A nanobody against a Bacteroidota inorganic diphosphatase

A loop tyrosine, in a patch rich in acidic side chains, is the landmark of this site on an inorganic diphosphatase from an unclassified Bacteroidota bacterium. The binder is a nanobody, and both chains are numbered sequentially, without an antibody numbering scheme. All structures and binding effects here are predictions, and nothing has been measured.

Target: MAAFSLLVLADVAADHFPWTRWERLIEVRGVEIDRAAGMAHPDFPEIIYPLDYGFVPGTCARADDEPVDCFCGSCGALGLVGLIATCDHRREQRELNLLYGTTPAEAYCAHGFLGFAPRLLESALALRQPMPALWQQARAAQ

Starting nanobody: EVQLVESGGGLVQAGGSLRLSCVASGITFSSRRTAWYRQPPGNERDWVATITEKSTYYADSVKGRFTVSRDNAKNTLYLQMNSLEPEDTATYYCWDHDSSIWGQGTLVTVSS

The tyrosine is the target's Y53, which meets the nanobody's CDR3. CDR1 reaches the target's D34, D43 and D69, CDR2 lies against E32, F55 and P57, and the framework covers D65 to P67. Each candidate is built on the best design so far, the baseline, and compared with it. Substitutions are always in the nanobody.

The first candidate changes H to K at position 97 in CDR3, where the histidine packs against the target's Y53 and hydrogen bonds to it. It outperforms the starting design in silico by a wide margin and becomes the baseline. Lysine keeps both interactions and adds salt bridges to the target's D69 and E95, although the nanobody's W47 loses a backbone hydrogen bond to the target's D64. A longer, reliably charged side chain probably suits these carboxylates better.

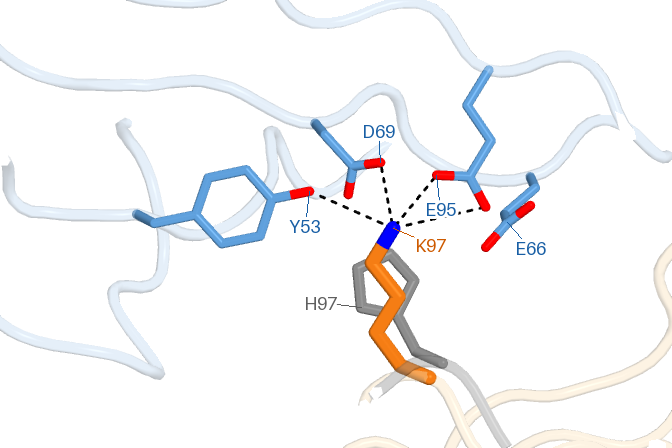
H to K at position 97, with the old side chain gray, the new one orange and the target's Y53, E66, D69 and E95 blue. Only one of the repeated predictions is pictured each time, with dashes for its possible hydrogen bonds; the description keeps to bonds found in a majority of the models.

Next come D to I at position 98 and S to E at position 99, both in CDR3. The aspartate forms a salt bridge with the target's R35, packs on P42 and makes a backbone hydrogen bond to H41; the serine only grazes D43 and R119. The pair is predicted to bind much worse, and no reliable pose emerges. Losing the bridge or putting an acid near D43 could be responsible, but the effects cannot be separated.

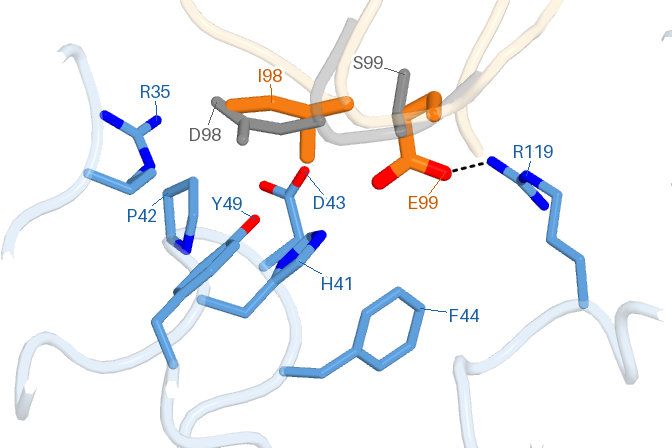
D to I at position 98 and S to E at position 99, with target residues including R35, H41, P42 and D43.

Another candidate changes K to R at position 97, replacing the lysine that contacts the target's Y53, D69 and E95. It underperforms badly in silico, with no dependable placement on the target. The charge is unchanged, so the bulk or geometry of the guanidinium group may be the difficulty.

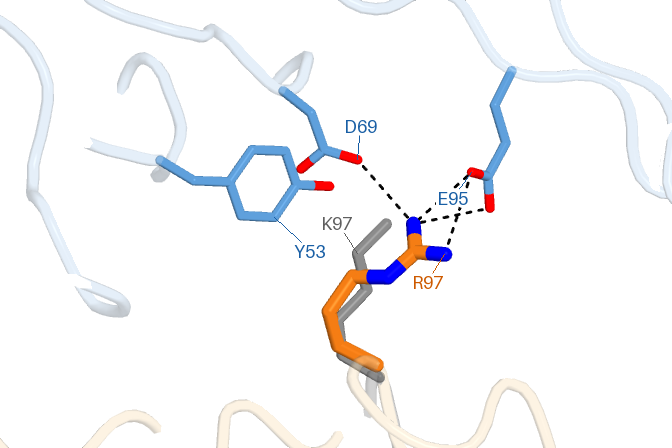
K to R at position 97, with the target's Y53, D69 and E95.

S to W at position 31 in CDR1 is then combined with S to E at position 99. The first serine brushes the target's R35, and the second D43 and R119. Predicted binding is far worse, and the pose is uncertain. Both candidates with E99 fare poorly, which would fit repulsion from the target's D43, but each carries another substitution.

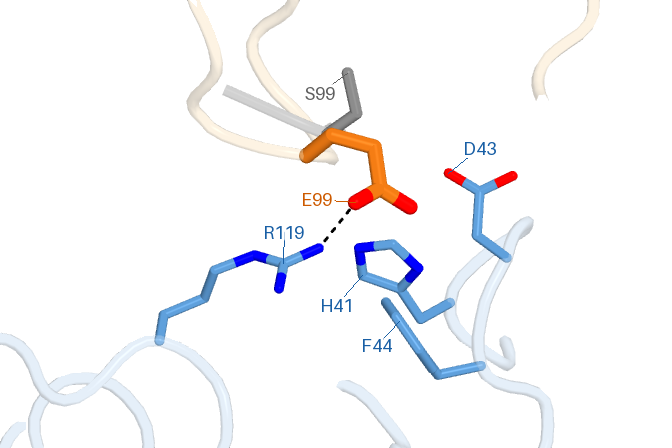
S to E at position 99, with the target's H41, D43, F44 and R119.

Further along CDR3, S to D at position 100 replaces a serine that hydrogen bonds to the target's R119. This is predicted to be helpful and is carried forward. The aspartate packs against R119 and forms a salt bridge with it, apparently outweighing the cost of approaching the target's acidic D88 and E95.

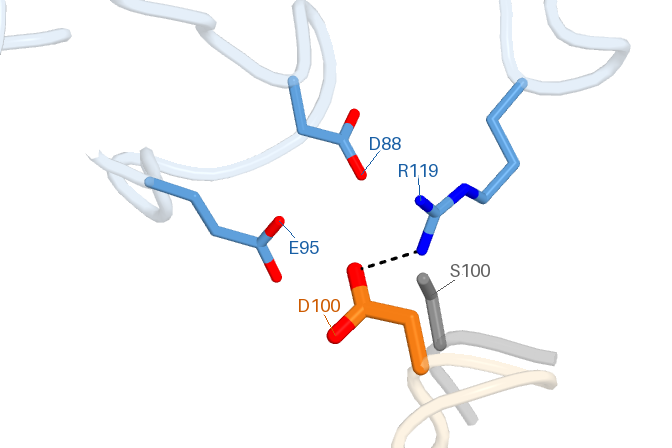
S to D at position 100, with the target's D88, E95 and R119.

In CDR2, Y to W at position 57 replaces a ring that lies on the target's E32, F55 and P57 and hydrogen bonds to E32. The substitution is predicted to be harmless but no improvement, so the tyrosine stays. Tryptophan preserves the packing without the hydrogen bond, and the nanobody's T52 and K54 lose contacts with E32. Aromatic packing may matter more here than the hydroxyl.

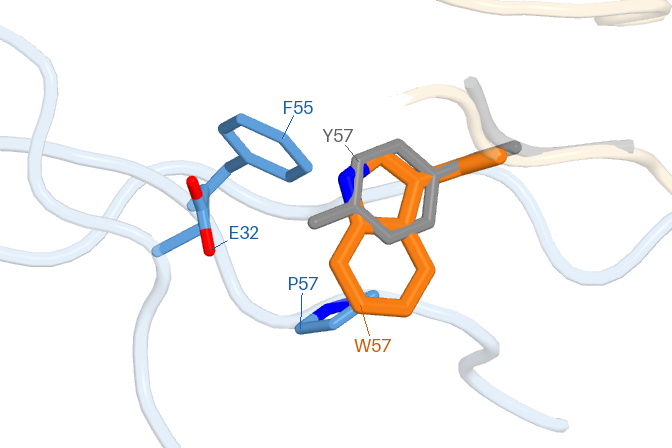
Y to W at position 57, with the target's E32, F55 and P57.

W to Y at position 95 alters the base of CDR3, where the tryptophan has only slight contact with the target's E95. The candidate is predicted to bind far worse. Tyrosine makes the same marginal contact, while the nanobody's Y37 loses its packing on the target's E66, and T52 and Y57 lose theirs on E32. The tryptophan may support the shape of the binding face.

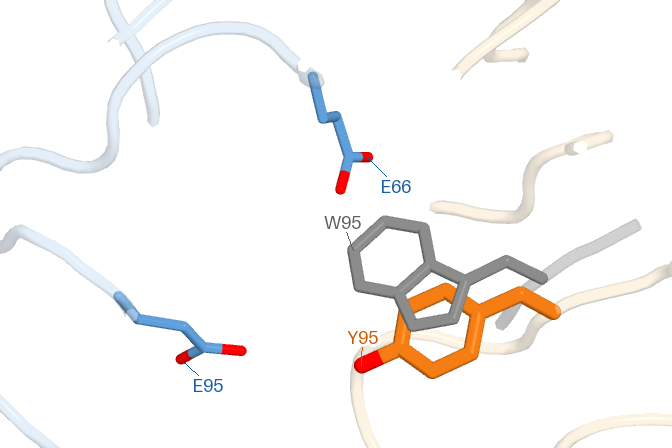
W to Y at position 95, with the target's E66 and E95.

The next candidate pairs T to P at position 50 in CDR2 with S to T at position 99. The threonine skims the target's P67, and the serine D43 and R119. Together they are predicted to be very harmful, leaving no convincing pose. Proline could distort the backbone leading into CDR2, though neither substitution is tested alone.

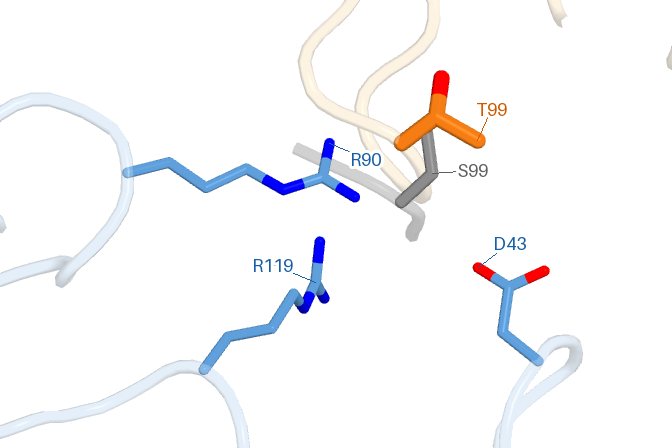
S to T at position 99, with the target's D43, R90 and R119.

In CDR1, R to V at position 33 replaces an arginine that forms salt bridges with the target's D34 and D69 and packs on F55. The candidate falls far below the baseline in silico and cannot be placed reliably. Valine has neither the charge nor the reach to serve those aspartates, which is the likely reason.

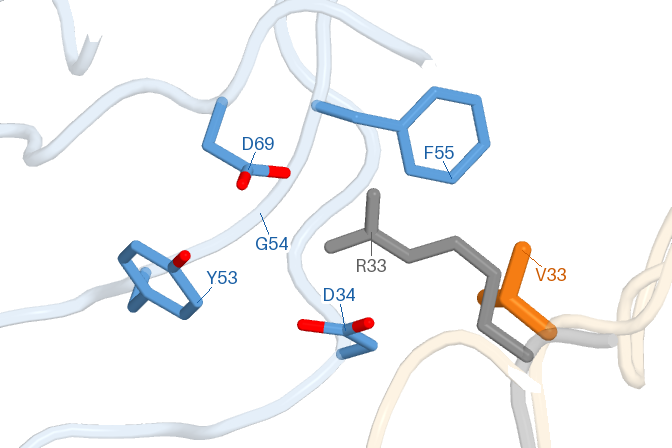
R to V at position 33, with the target's D34, F55 and D69.

R to S at position 33 exchanges the same arginine, with its links to the target's D34, D69 and F55, for a small polar residue. This too is predicted to bind much worse, without a settled pose. Since polar and nonpolar replacements fare alike, the missing length and positive charge probably explain both.

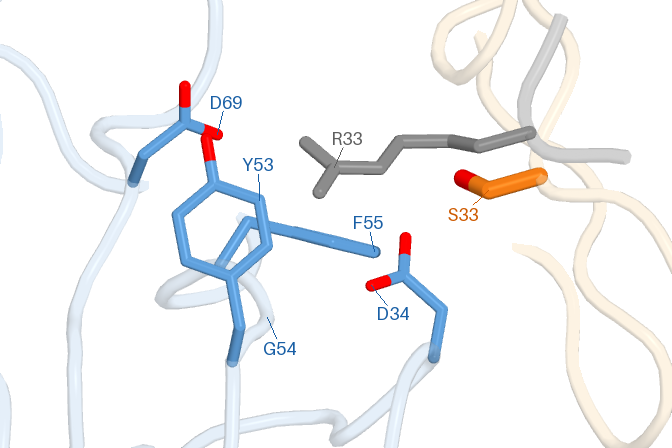
R to S at position 33, with the target's D34, F55 and D69.

Back in CDR3, D to W at position 98 comes with S to R at position 99. The aspartate contacts the target's R35, H41 and P42, while the serine lies at the fringe of D43 and R119. The pair outperforms the baseline in silico and takes its place.

Tryptophan gives up the salt bridge but keeps the backbone hydrogen bond to H41, and packs against the target's D34, R35, H41, P42, Y49 and Y53. Arginine packs on D43 and F44, while the nanobody's Y37 loses packing on the target's E66. Broader surface coverage plausibly explains the gain, though this comparison cannot divide the credit.

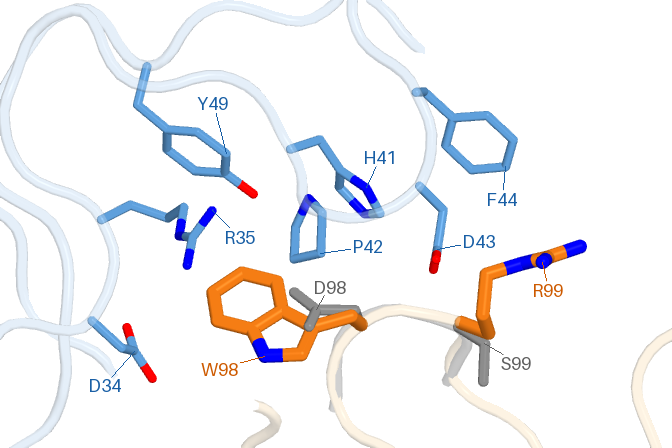
D to W at position 98 and S to R at position 99, with the target's D34, R35, H41, P42, D43, F44 and Y49.

S to H at position 55 changes a CDR2 serine in glancing contact with the target's E32. The predicted effect is strongly harmful. Histidine packs on E32 and hydrogen bonds to it, while the nanobody's K54 loses its packing there. That exchange does not readily explain so large a decline.

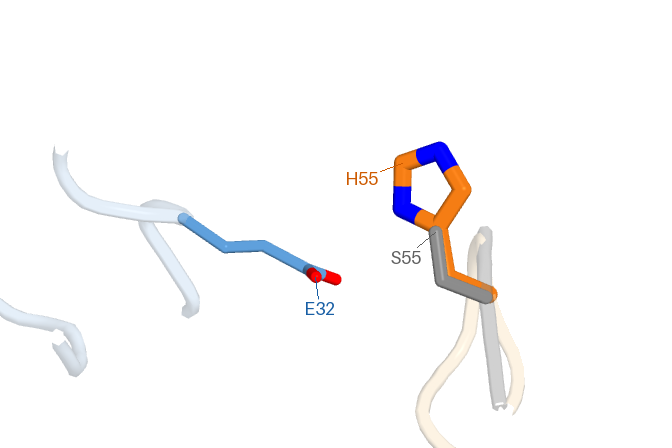
S to H at position 55, with the target's E32.

S to G at position 31 trims a CDR1 serine that has no persistent target contact in this baseline. Predicted binding is essentially unchanged, and the serine is retained. Glycine makes no steady contact either, suggesting that the small side chain contributes little.

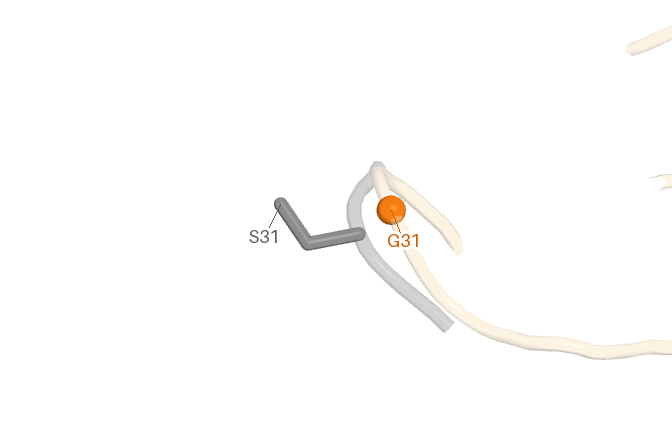
S to G at position 31, with no target residue close enough to draw.

Y to H at position 58 replaces a CDR2 tyrosine that just reaches the target's T59. The candidate is about level with the baseline in silico and is not adopted. Histidine has no lasting target contact, and the nanobody's T52 loses packing on the target's E32. Both lost contacts appear dispensable.

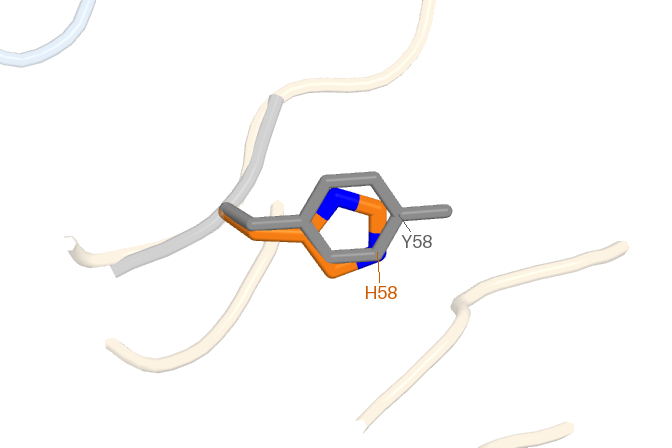
Y to H at position 58, with no target residue near enough to show.

K to T at position 97 replaces the lysine, which in this baseline contacts the target's Y53 and forms a salt bridge with D69. Binding is predicted to be far worse, and no trustworthy pose is found. A short, neutral threonine presumably cannot reach past the ring to the carboxylate.

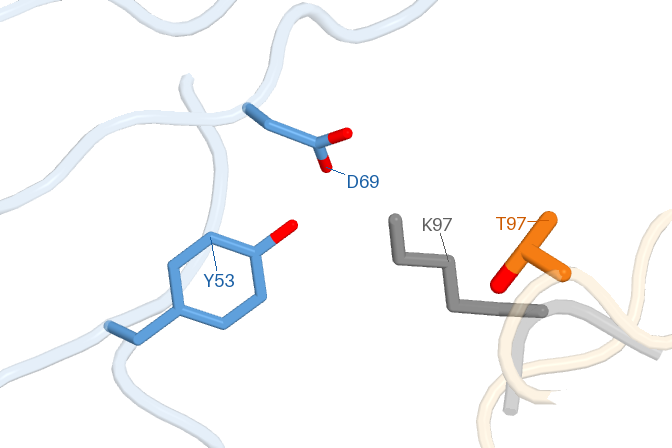
K to T at position 97, laid onto the earlier design's pose, with the target's Y53 and D69.

Y to N at position 57 is then paired with K to R at position 97. The tyrosine contacts the target's E32, F55 and P57, and the lysine Y53 and D69. This candidate underperforms heavily in silico. Asparagine abandons the tyrosine's partners and packs on the target's P67. Arginine bridges to D69 and E95 and hydrogen bonds to Y53, but does not pack on it. Among other shifts, the nanobody's R99 loses the target's F44. Lost packing may be the cause, but arginine already fares poorly alone, so the asparagine's share is unknown.

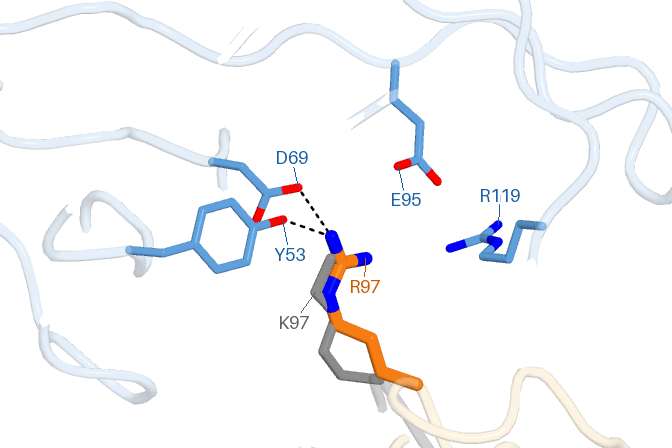
K to R at position 97, with the target's Y53, D69, E95 and R119.

W to E at position 98 replaces the indole spread across the target's D34, R35, H41, P42, Y49 and Y53. The substitution is predicted to be harmful. Glutamate restores a salt bridge to R35 and keeps the H41 backbone bond, but packs only on P42. With the nanobody's R99 unchanged, this suggests that broad aromatic packing is worth more here than the ion pair.

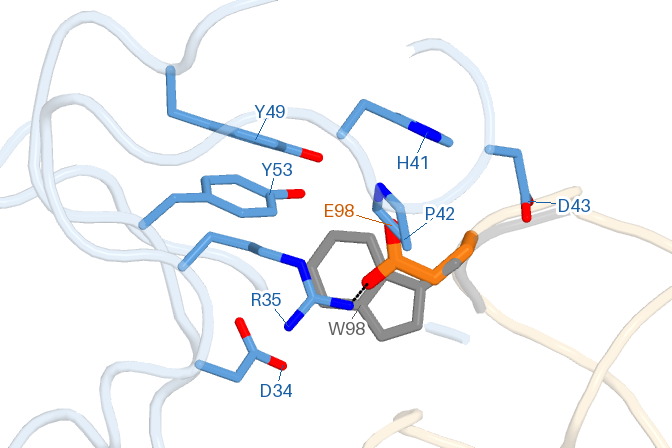
W to E at position 98, with target residues including R35, H41, P42, Y49 and Y53.

S to L at position 55 replaces the serine beside the target's E32 with a hydrophobic residue. The candidate is predicted to bind much worse. Leucine scarcely meets E32, and the nanobody's T52 and K54 lose their contacts with it. Both histidine and leucine cost K54 its packing, so extra bulk may disturb this CDR2 turn.

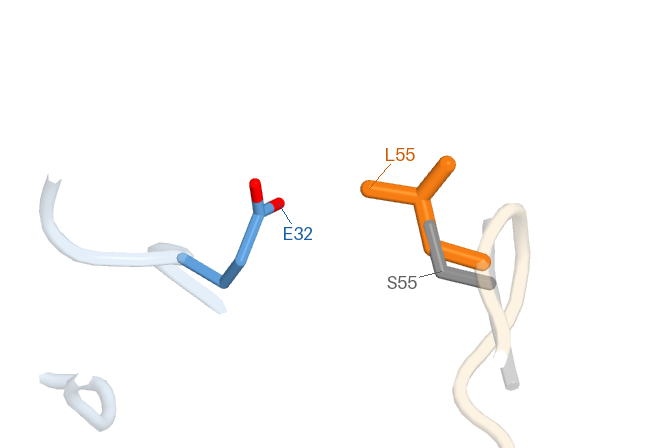
S to L at position 55, with the target's E32.

The best design overall carries H to K at position 97, D to W at position 98, S to R at position 99 and S to D at position 100. It is predicted to bind far better than the starting nanobody, with moderate confidence in the interface. In its model, D100 pairs with the target's R91 rather than R119, so that partner is uncertain.

Final nanobody: EVQLVESGGGLVQAGGSLRLSCVASGITFSSRRTAWYRQPPGNERDWVATITEKSTYYADSVKGRFTVSRDNAKNTLYLQMNSLEPEDTATYYCWDKWRDIWGQGTLVTVSS

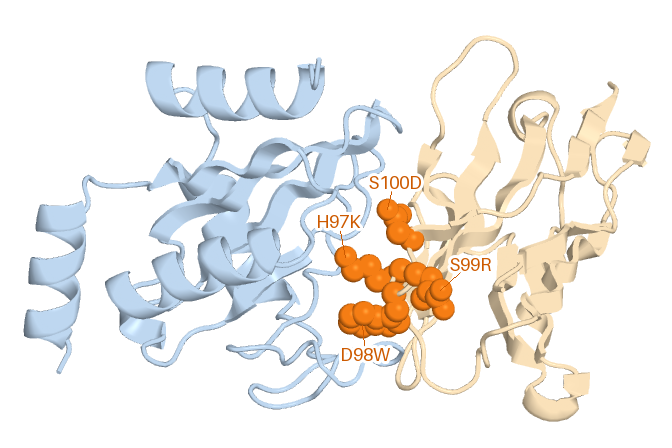
The final complex, with the target pale blue, the nanobody pale orange and the side chains that differ from the start as orange spheres.

For this target, the predictions favor long, positive side chains facing its aspartates: arginine at nanobody position 33 for D34 and D69, and specifically lysine at 97 for Y53 and D69. They favor tryptophan at 98 across the surface from R35 to Y53, accompanied by arginine at 99 against D43 and F44, and aspartate at 100 near the target's arginines. Tyrosine or tryptophan at 57 covers the target's E32, F55 and P57.

The predictions also favor keeping tryptophan at nanobody position 95 and a small serine at 55, despite their slight direct contacts. They argue against short neutral residues at 33 or 97, arginine at 97, and trading the tryptophan at 98 for an acid. Glutamate at 99 and proline at 50 are suspect, though each appears only alongside another substitution.